How can a binder get a specific grip on a mostly helical surface that mixes greasy and aromatic side chains with scattered polar and charged ones? That is the problem posed by a DUF4267 domain-containing protein from Coniochaeta. Every structure and outcome here is computed, and none has experimental support.

Target: MPYLQPSTWRILGLSVGAGYAGFGVWMALFPRHAAKTIFGYEGPESTEAGKMVSLLHQLLGSRDLTLAATIFIFLYRRQEKAAGMVIVSGTTLCYADAIGIYVRRGFAPALQLFTGASIWAAVGFGLMSSTTERVIKVT

Starting minibinder: SDEDEELFNRLGPDDRRVVRFVARFQRFQFGDFLKYYYKKEYGVDIDDDEIEEALVRFFVRLADFFDAR

Folding the sequences together gives this model.
Amino acid sequence: MPYLQPSTWRILGLSVGAGYAGFGVWMALFPRHAAKTIFGYEGPESTEAGKMVSLLHQLLGSRDLTLAATIFIFLYRRQEKAAGMVIVSGTTLCYADAIGIYVRRGFAPALQLFTGASIWAAVGFGLMSSTTERVIKVT
Amino acid sequence: SDEDEELFNRLGPDDRRVVRFVARFQRFQFGDFLKYYYKKEYGVDIDDDEIEEALVRFFVRLADFFDAR
């Protein structure tokens, strides 16, 4: 595979940021649907357990939104290596989620998330390798 | 939308392939949320192909926005 252009690595990095933003919004604004769909939680929302599940997913969503914002800020500032390091580091959250999904929903959904996390890690490593243009063009 | 198609088509063939590949796997990750959201907020049923295309268009528009600023 020939090397991708730096502009393409920016698109891919922004796609990862959009992915974290999507999960963040999902968990923060629709925590019950996210808990059911991602982790298989079927309990009533009105119980103490259901309220705690909702709160914890809202907190997880805030972490994903923070990662998204961080990725977007670094890419906006043309700091592609830093964005790549954040993306690679952030995949630890995705692998932890895959374990939880395995426990709750089984092997196939867990493998699907694991594969997606690995693709995001590859994007992160690609961004770290593409930074020949770290310096913003200045007259 | 026609603008999105032009932005995507400006990419090289290998670059277009990789962007679509990533969009496809992101569809696997949260496509169910996008289907839920579109049904809940707009009453629209969207299929997997529509989601993938929407993601590709969103990614290239997002990149264009970042470059224009």

Each variant is made from the best design so far, called the reference, and compared with it. All mutations are in the binder.

## F33M

Does F33M improve predicted binding? No, it is a regression. In helix 2, Phe33 lies against the target's Val25, Trp26 and Phe30, whereas methionine reaches Gly22 and Trp26. A flexible chain may suit this aromatic patch less well than a ring.

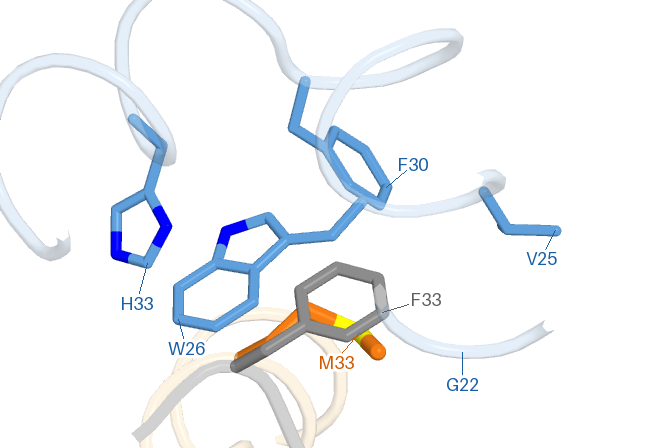
F33M near target Trp26 and Phe30, with the old side chain gray, the new one orange and target residues blue. These views use one predicted model apiece and draw its polar contacts as dashes; the discussion ignores those that don't recur across predictions.

## V18L+F59Y+F66L

Does V18L+F59Y+F66L retain less predicted affinity than the reference? Yes, far less, and no reliable pose emerges. Originally, Val18 meets target Leu4 and Leu12, Phe59 meets Ser15 and Ala18, and Phe66 meets Leu14, Phe72, Leu75 and Tyr76. Any of the mutations could be responsible.

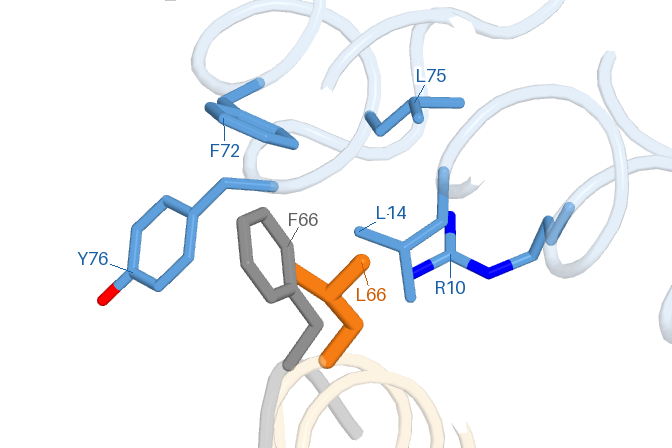
F66L with target Leu14, Phe72, Leu75 and Tyr76.

## L11Q+F28W+F30Y+Y36R

How does L11Q+F28W+F30Y+Y36R change predicted affinity? It lowers it sharply, leaving the pose uncertain. The original residues touch target Ile11 (Leu11), Gln112 (Phe28), Gly19, Phe23 and Trp26 (Phe30), and Phe30 and His33 (Tyr36). Added polarity or bulk could each disturb this packing.

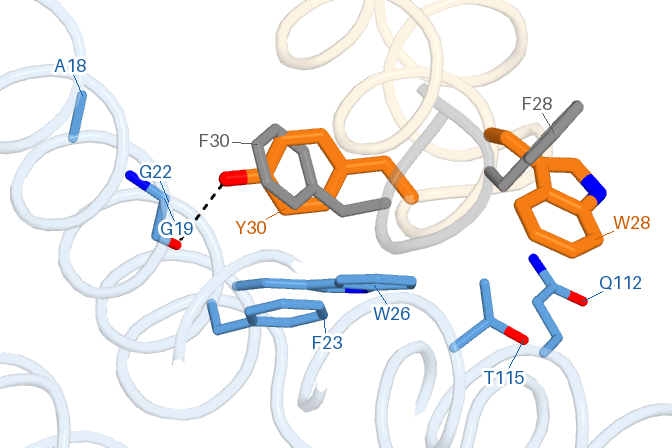
F30Y and F28W near target Phe23, Trp26 and Gln112.

## V22A+R69N

Would V22A+R69N be a step backward? No, it is a predicted step forward and becomes the reference. Ala22 gives up valine's contact with target Leu12 and only grazes Ser15, while terminal Asn69 still touches Tyr76. Binder Asp15 gains a hydrogen bond to target Ser7. Smaller side chains may let helix 2 settle differently, though neither mutation is tested alone.

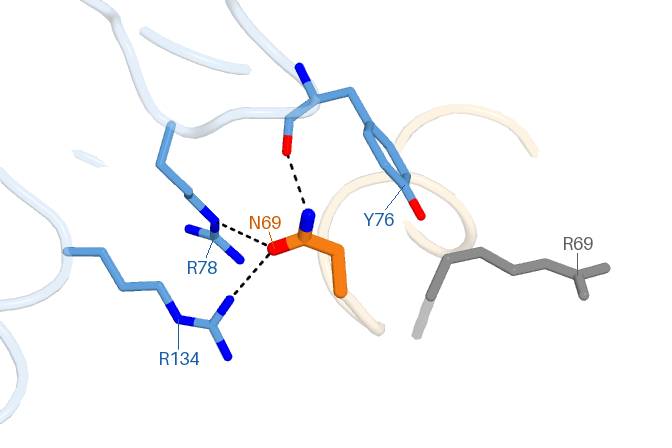
R69N near target Tyr76 and Arg78.

## A22P+Q26H+Q29I+N69Q

Suppose A22P+Q26H+Q29I+N69Q were introduced: what would happen to binding? Little change is predicted, so the reference stays. Pro22 rests on target Ser15, His26 keeps glutamine's hydrogen bond to the Ser15 backbone and adds Ala18, Ile29 stays on Phe23, and Gln69 hydrogen-bonds to Tyr76. Proline's tendency to strain helices might offset the added contacts.

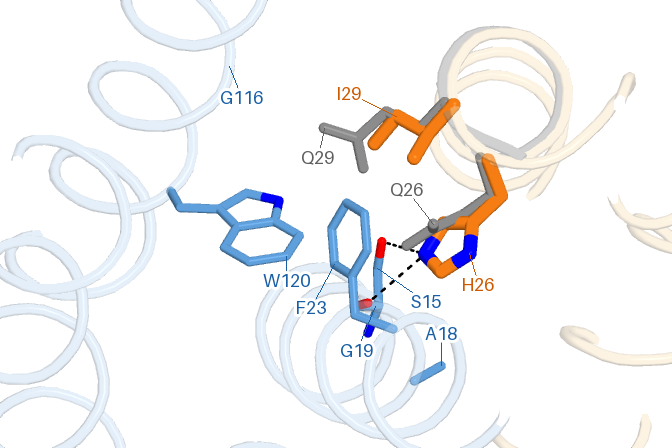
Q26H and Q29I near target Ser15, Ala18 and Phe23.

## F28Q

Does F28Q improve predicted binding? No, it is neither better nor worse, and is not kept. Phe28 leans on target Gln112, which glutamine merely brushes. A ring beside this polar residue apparently contributes little.

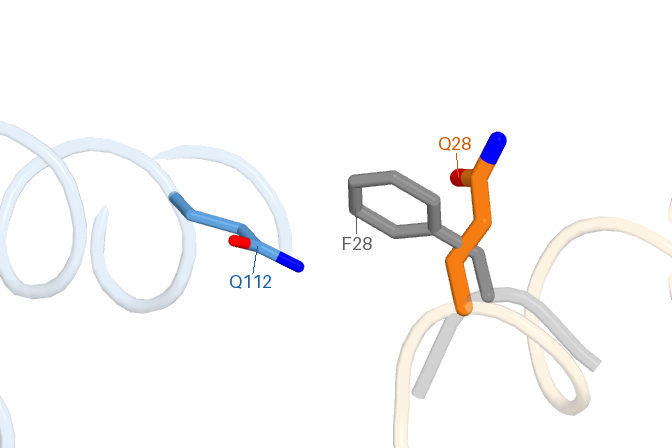
F28Q beside target Gln112.

## D15N

Does D15N retain less predicted affinity than the reference? No, it holds more and becomes the new reference. Like aspartate, Asn15 hydrogen-bonds to target Ser7 and Thr8 and touches Ile11. The unchanged contacts do not explain the gain, but a neutral amide may be easier to bury beside isoleucine.

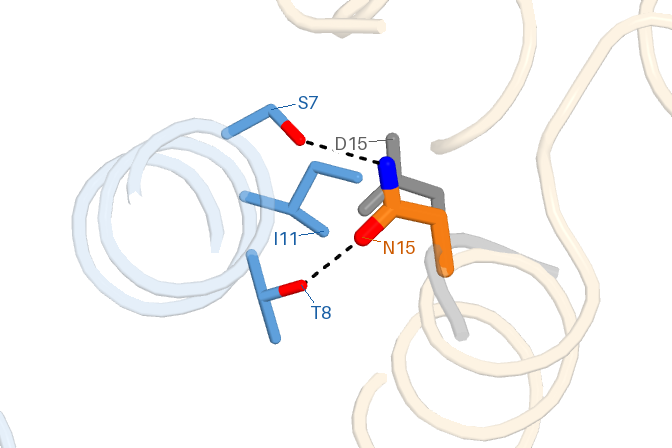
D15N with target Ser7, Thr8 and Ile11.

## F66E

How does F66E change predicted affinity? It lowers it greatly. Glutamate, in helix 3, forms salt bridges with target Arg10 and Arg78 and still touches Leu14, but loses the ring's contacts with Phe72, Leu75 and Tyr76. Charge pairing seems a poor substitute for filling this hydrophobic pocket.

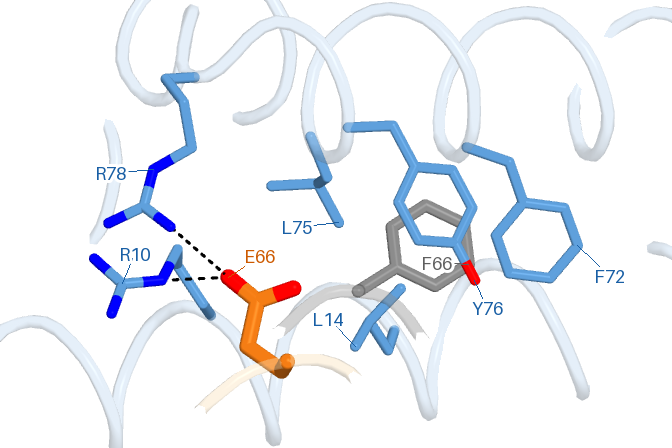
F66E among target Arg10, Phe72, Tyr76 and Arg78.

## N15Y+F66V

Would N15Y+F66V be a step backward? Yes, predicted binding worsens greatly, with no dependable pose. Tyrosine may be too large to reproduce Asn15's hydrogen bonds to target Ser7 and Thr8, and valine too short to span Phe66's pocket. Their effects cannot be separated.

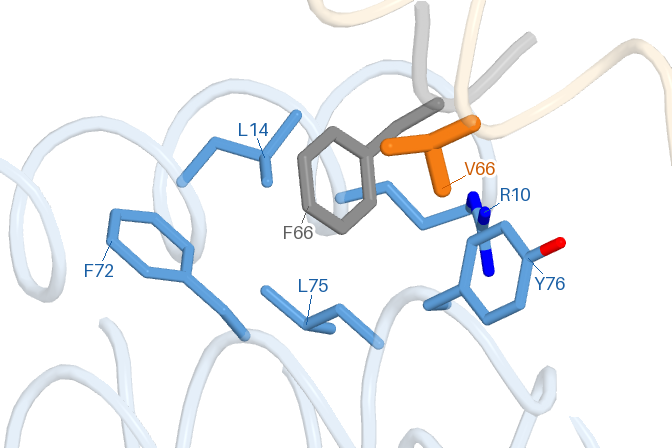
F66V with target Leu14, Phe72, Leu75 and Tyr76.

## A63Q+F66Y+N69A

Suppose A63Q+F66Y+N69A were introduced: what would happen to binding? It is predicted to weaken. Gln63 stays on target Ile11, Ala69 picks up Tyr76, and Tyr66 keeps most of the pocket contacts while hydrogen-bonding to the Phe72 backbone. Placing an amide or hydroxyl against greasy surfaces may cost more than the new contacts repay.

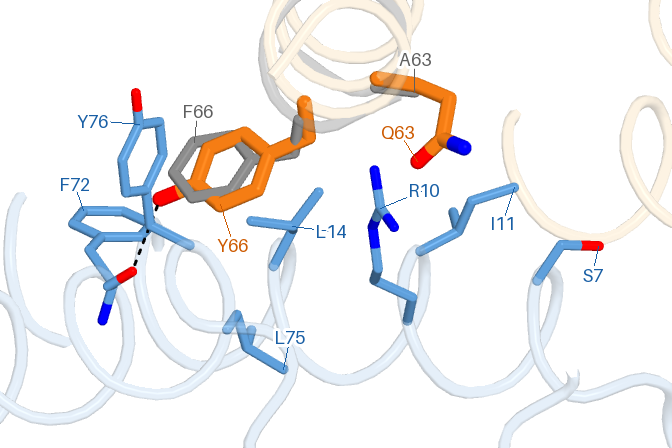
F66Y and A63Q near target Ile11, Phe72 and Tyr76.

## D14E+Q26H+Y37F+A63V

Does D14E+Q26H+Y37F+A63V improve predicted binding? Yes, and it takes over as the reference. His26 keeps the bond to target Ser15's backbone, adds one to its side chain and touches Ala18. Phe37 and Val63 offer more hydrophobic surfaces to their existing partners, target Phe30 and Ile11, while Glu14 makes no lasting contact. Credit belongs to the set, especially as Q26H also appeared in a neutral variant.

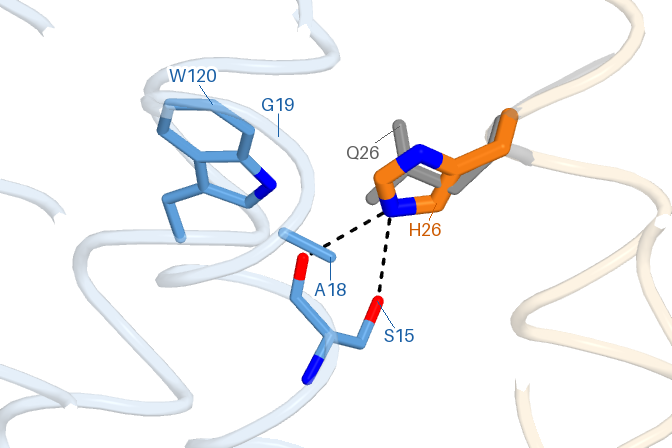
Q26H near target Ser15 and Ala18.

## F33D

Does F33D retain less predicted affinity than the reference? Yes, it retains less. Aspartate keeps target Trp26 but loses target Phe30, as does neighboring binder Tyr36. As with methionine, the missing ring is a likely cause, here with a charge added beside aromatic residues.

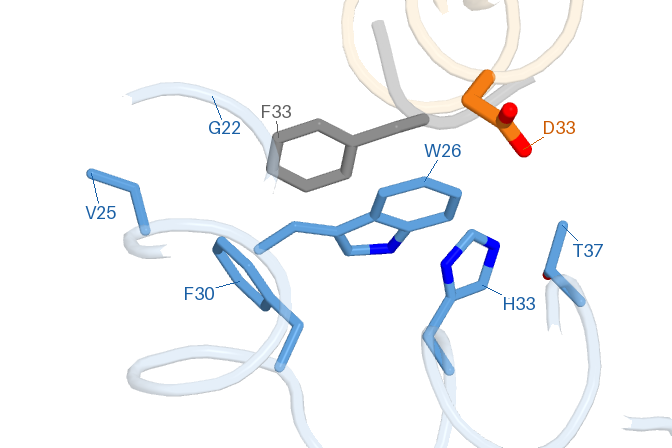
F33D near target Trp26 and Phe30.

## F30W+F33L

How does F30W+F33L change predicted affinity? It drops steeply. Trp30 keeps target Gly22, Phe23 and Trp26 but loses Gly19, while Leu33 keeps Trp26 and Phe30. Binder His26 and Phe37 also lose packing. Tryptophan may overfill the space left by the target's glycines, or leucine may replace a ring poorly.

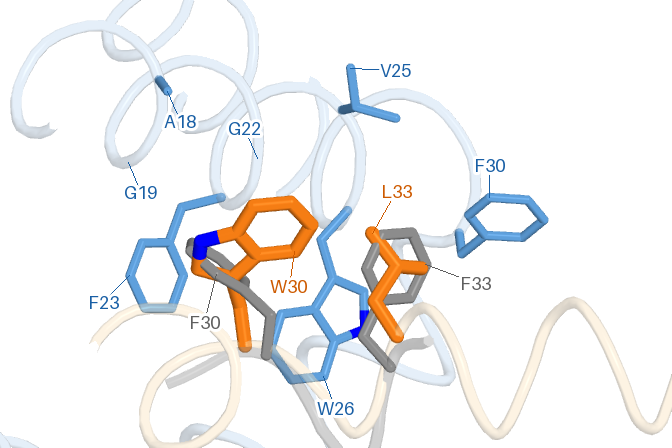
F30W and F33L near target Gly19, Gly22, Trp26 and Phe30.

## F25D+H26S+F33Q+V63R

Would F25D+H26S+F33Q+V63R be a step backward? Yes, a large one is predicted. Asp25 keeps target Ile119 but loses Gly116 and Trp120, Ser26 lets go of Ser15 and Ala18, Gln33 loses Phe30, and Arg63 sets a charged residue against Ile11. The loss of hydrophobic cover and hydrogen bonds probably adds up.

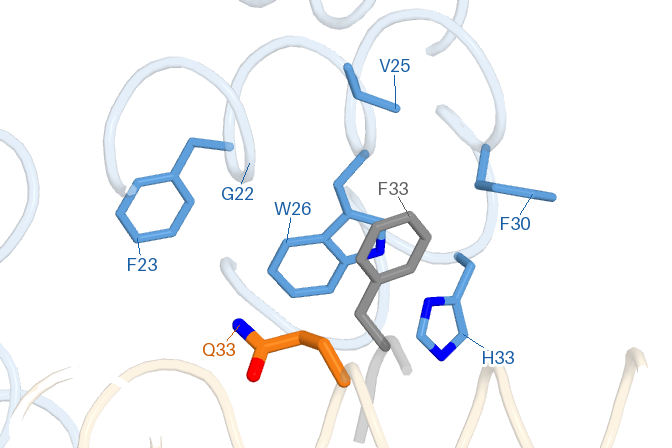
F33Q near target Trp26 and Phe30.

## V19I

Suppose V19I were introduced: what would happen to binding? Hardly any change is predicted, and the reference stands. Both valine and isoleucine only skim target Ile11, so the extra carbon seems to find little to cover.

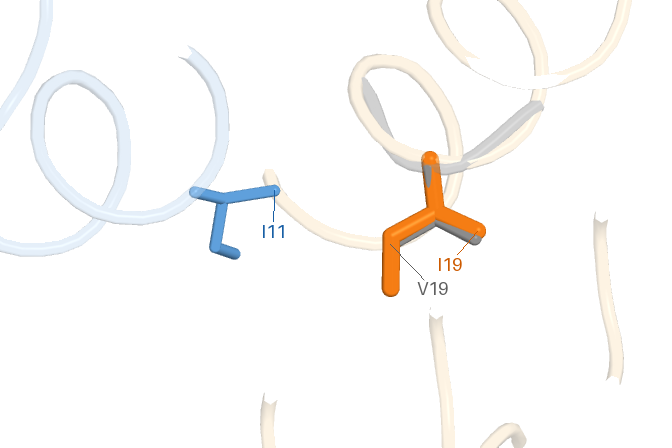
V19I beside target Ile11.

## V18A+Q29I+A54L

Does V18A+Q29I+A54L improve predicted binding? Yes, and it is carried forward. Ala18 keeps target Ile11 but releases Thr8 and Leu12, while binder Glu14 gains Leu4 and a hydrogen bond to the Gln5 backbone. Ile29 replaces a polar side chain on target Phe23, and position 54 remains without steady target contact. The smaller residue 18 may let the helix approach more closely, but no mutation is isolated.

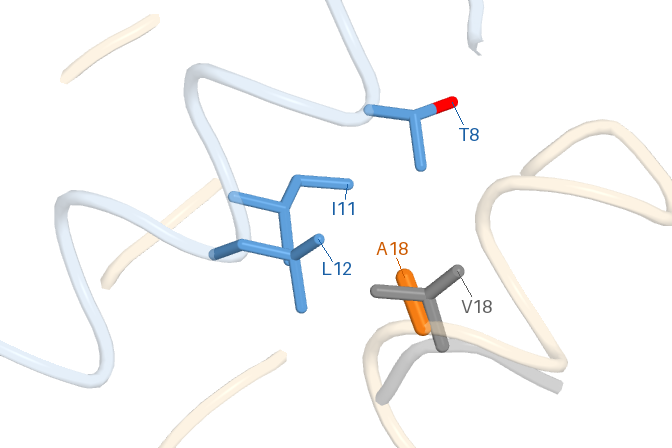
V18A near target Thr8, Ile11 and Leu12.

## The resulting design

This last variant is the best overall, with a confidently modelled interface and far better predicted binding than the start. It carries D14E+D15N+V18A+V22A+Q26H+Q29I+Y37F+A54L+A63V+R69N.

Final sequence: SDEDEELFNRLGPENRRAVRFAARFHRFIFGDFLKYFYKKEYGVDIDDDEIEELLVRFFVRLVDFFDAN

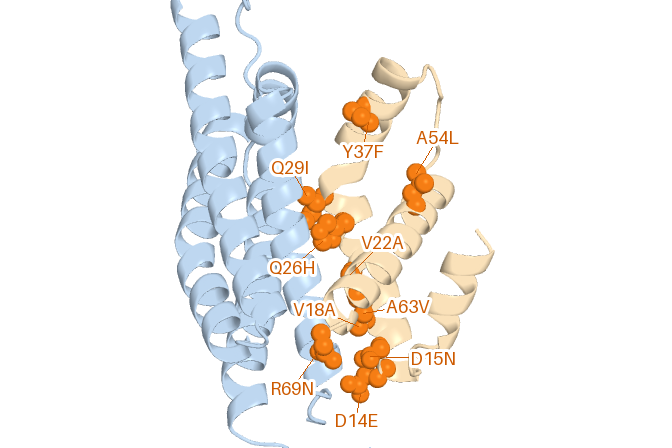
The final complex, with the target pale blue, the binder pale orange and side chains that differ from the start as orange spheres.

The predictions favor phenylalanine at binder position 66, in the pocket of target Leu14, Phe72, Leu75 and Tyr76, and at 33, against target Trp26 and Phe30. Single mutations support both. Evidence from combined mutations also favors phenylalanine at 30, over the target's glycines, and at 25, by Ile119 and Trp120.

Among polar contacts, neutral Asn15 is preferred beside target Ser7 and Thr8. His26 bonding to Ser15, small residues at 18 and 22, and hydrophobic ones at 29, 37 and 63 all belong to improved variants, without individual proof. Positions 19 and 28 tolerate the changes tried.

Above all, the predictions argue against exchanging the rings at 33 and 66 for flexible or charged side chains, even when new salt bridges result.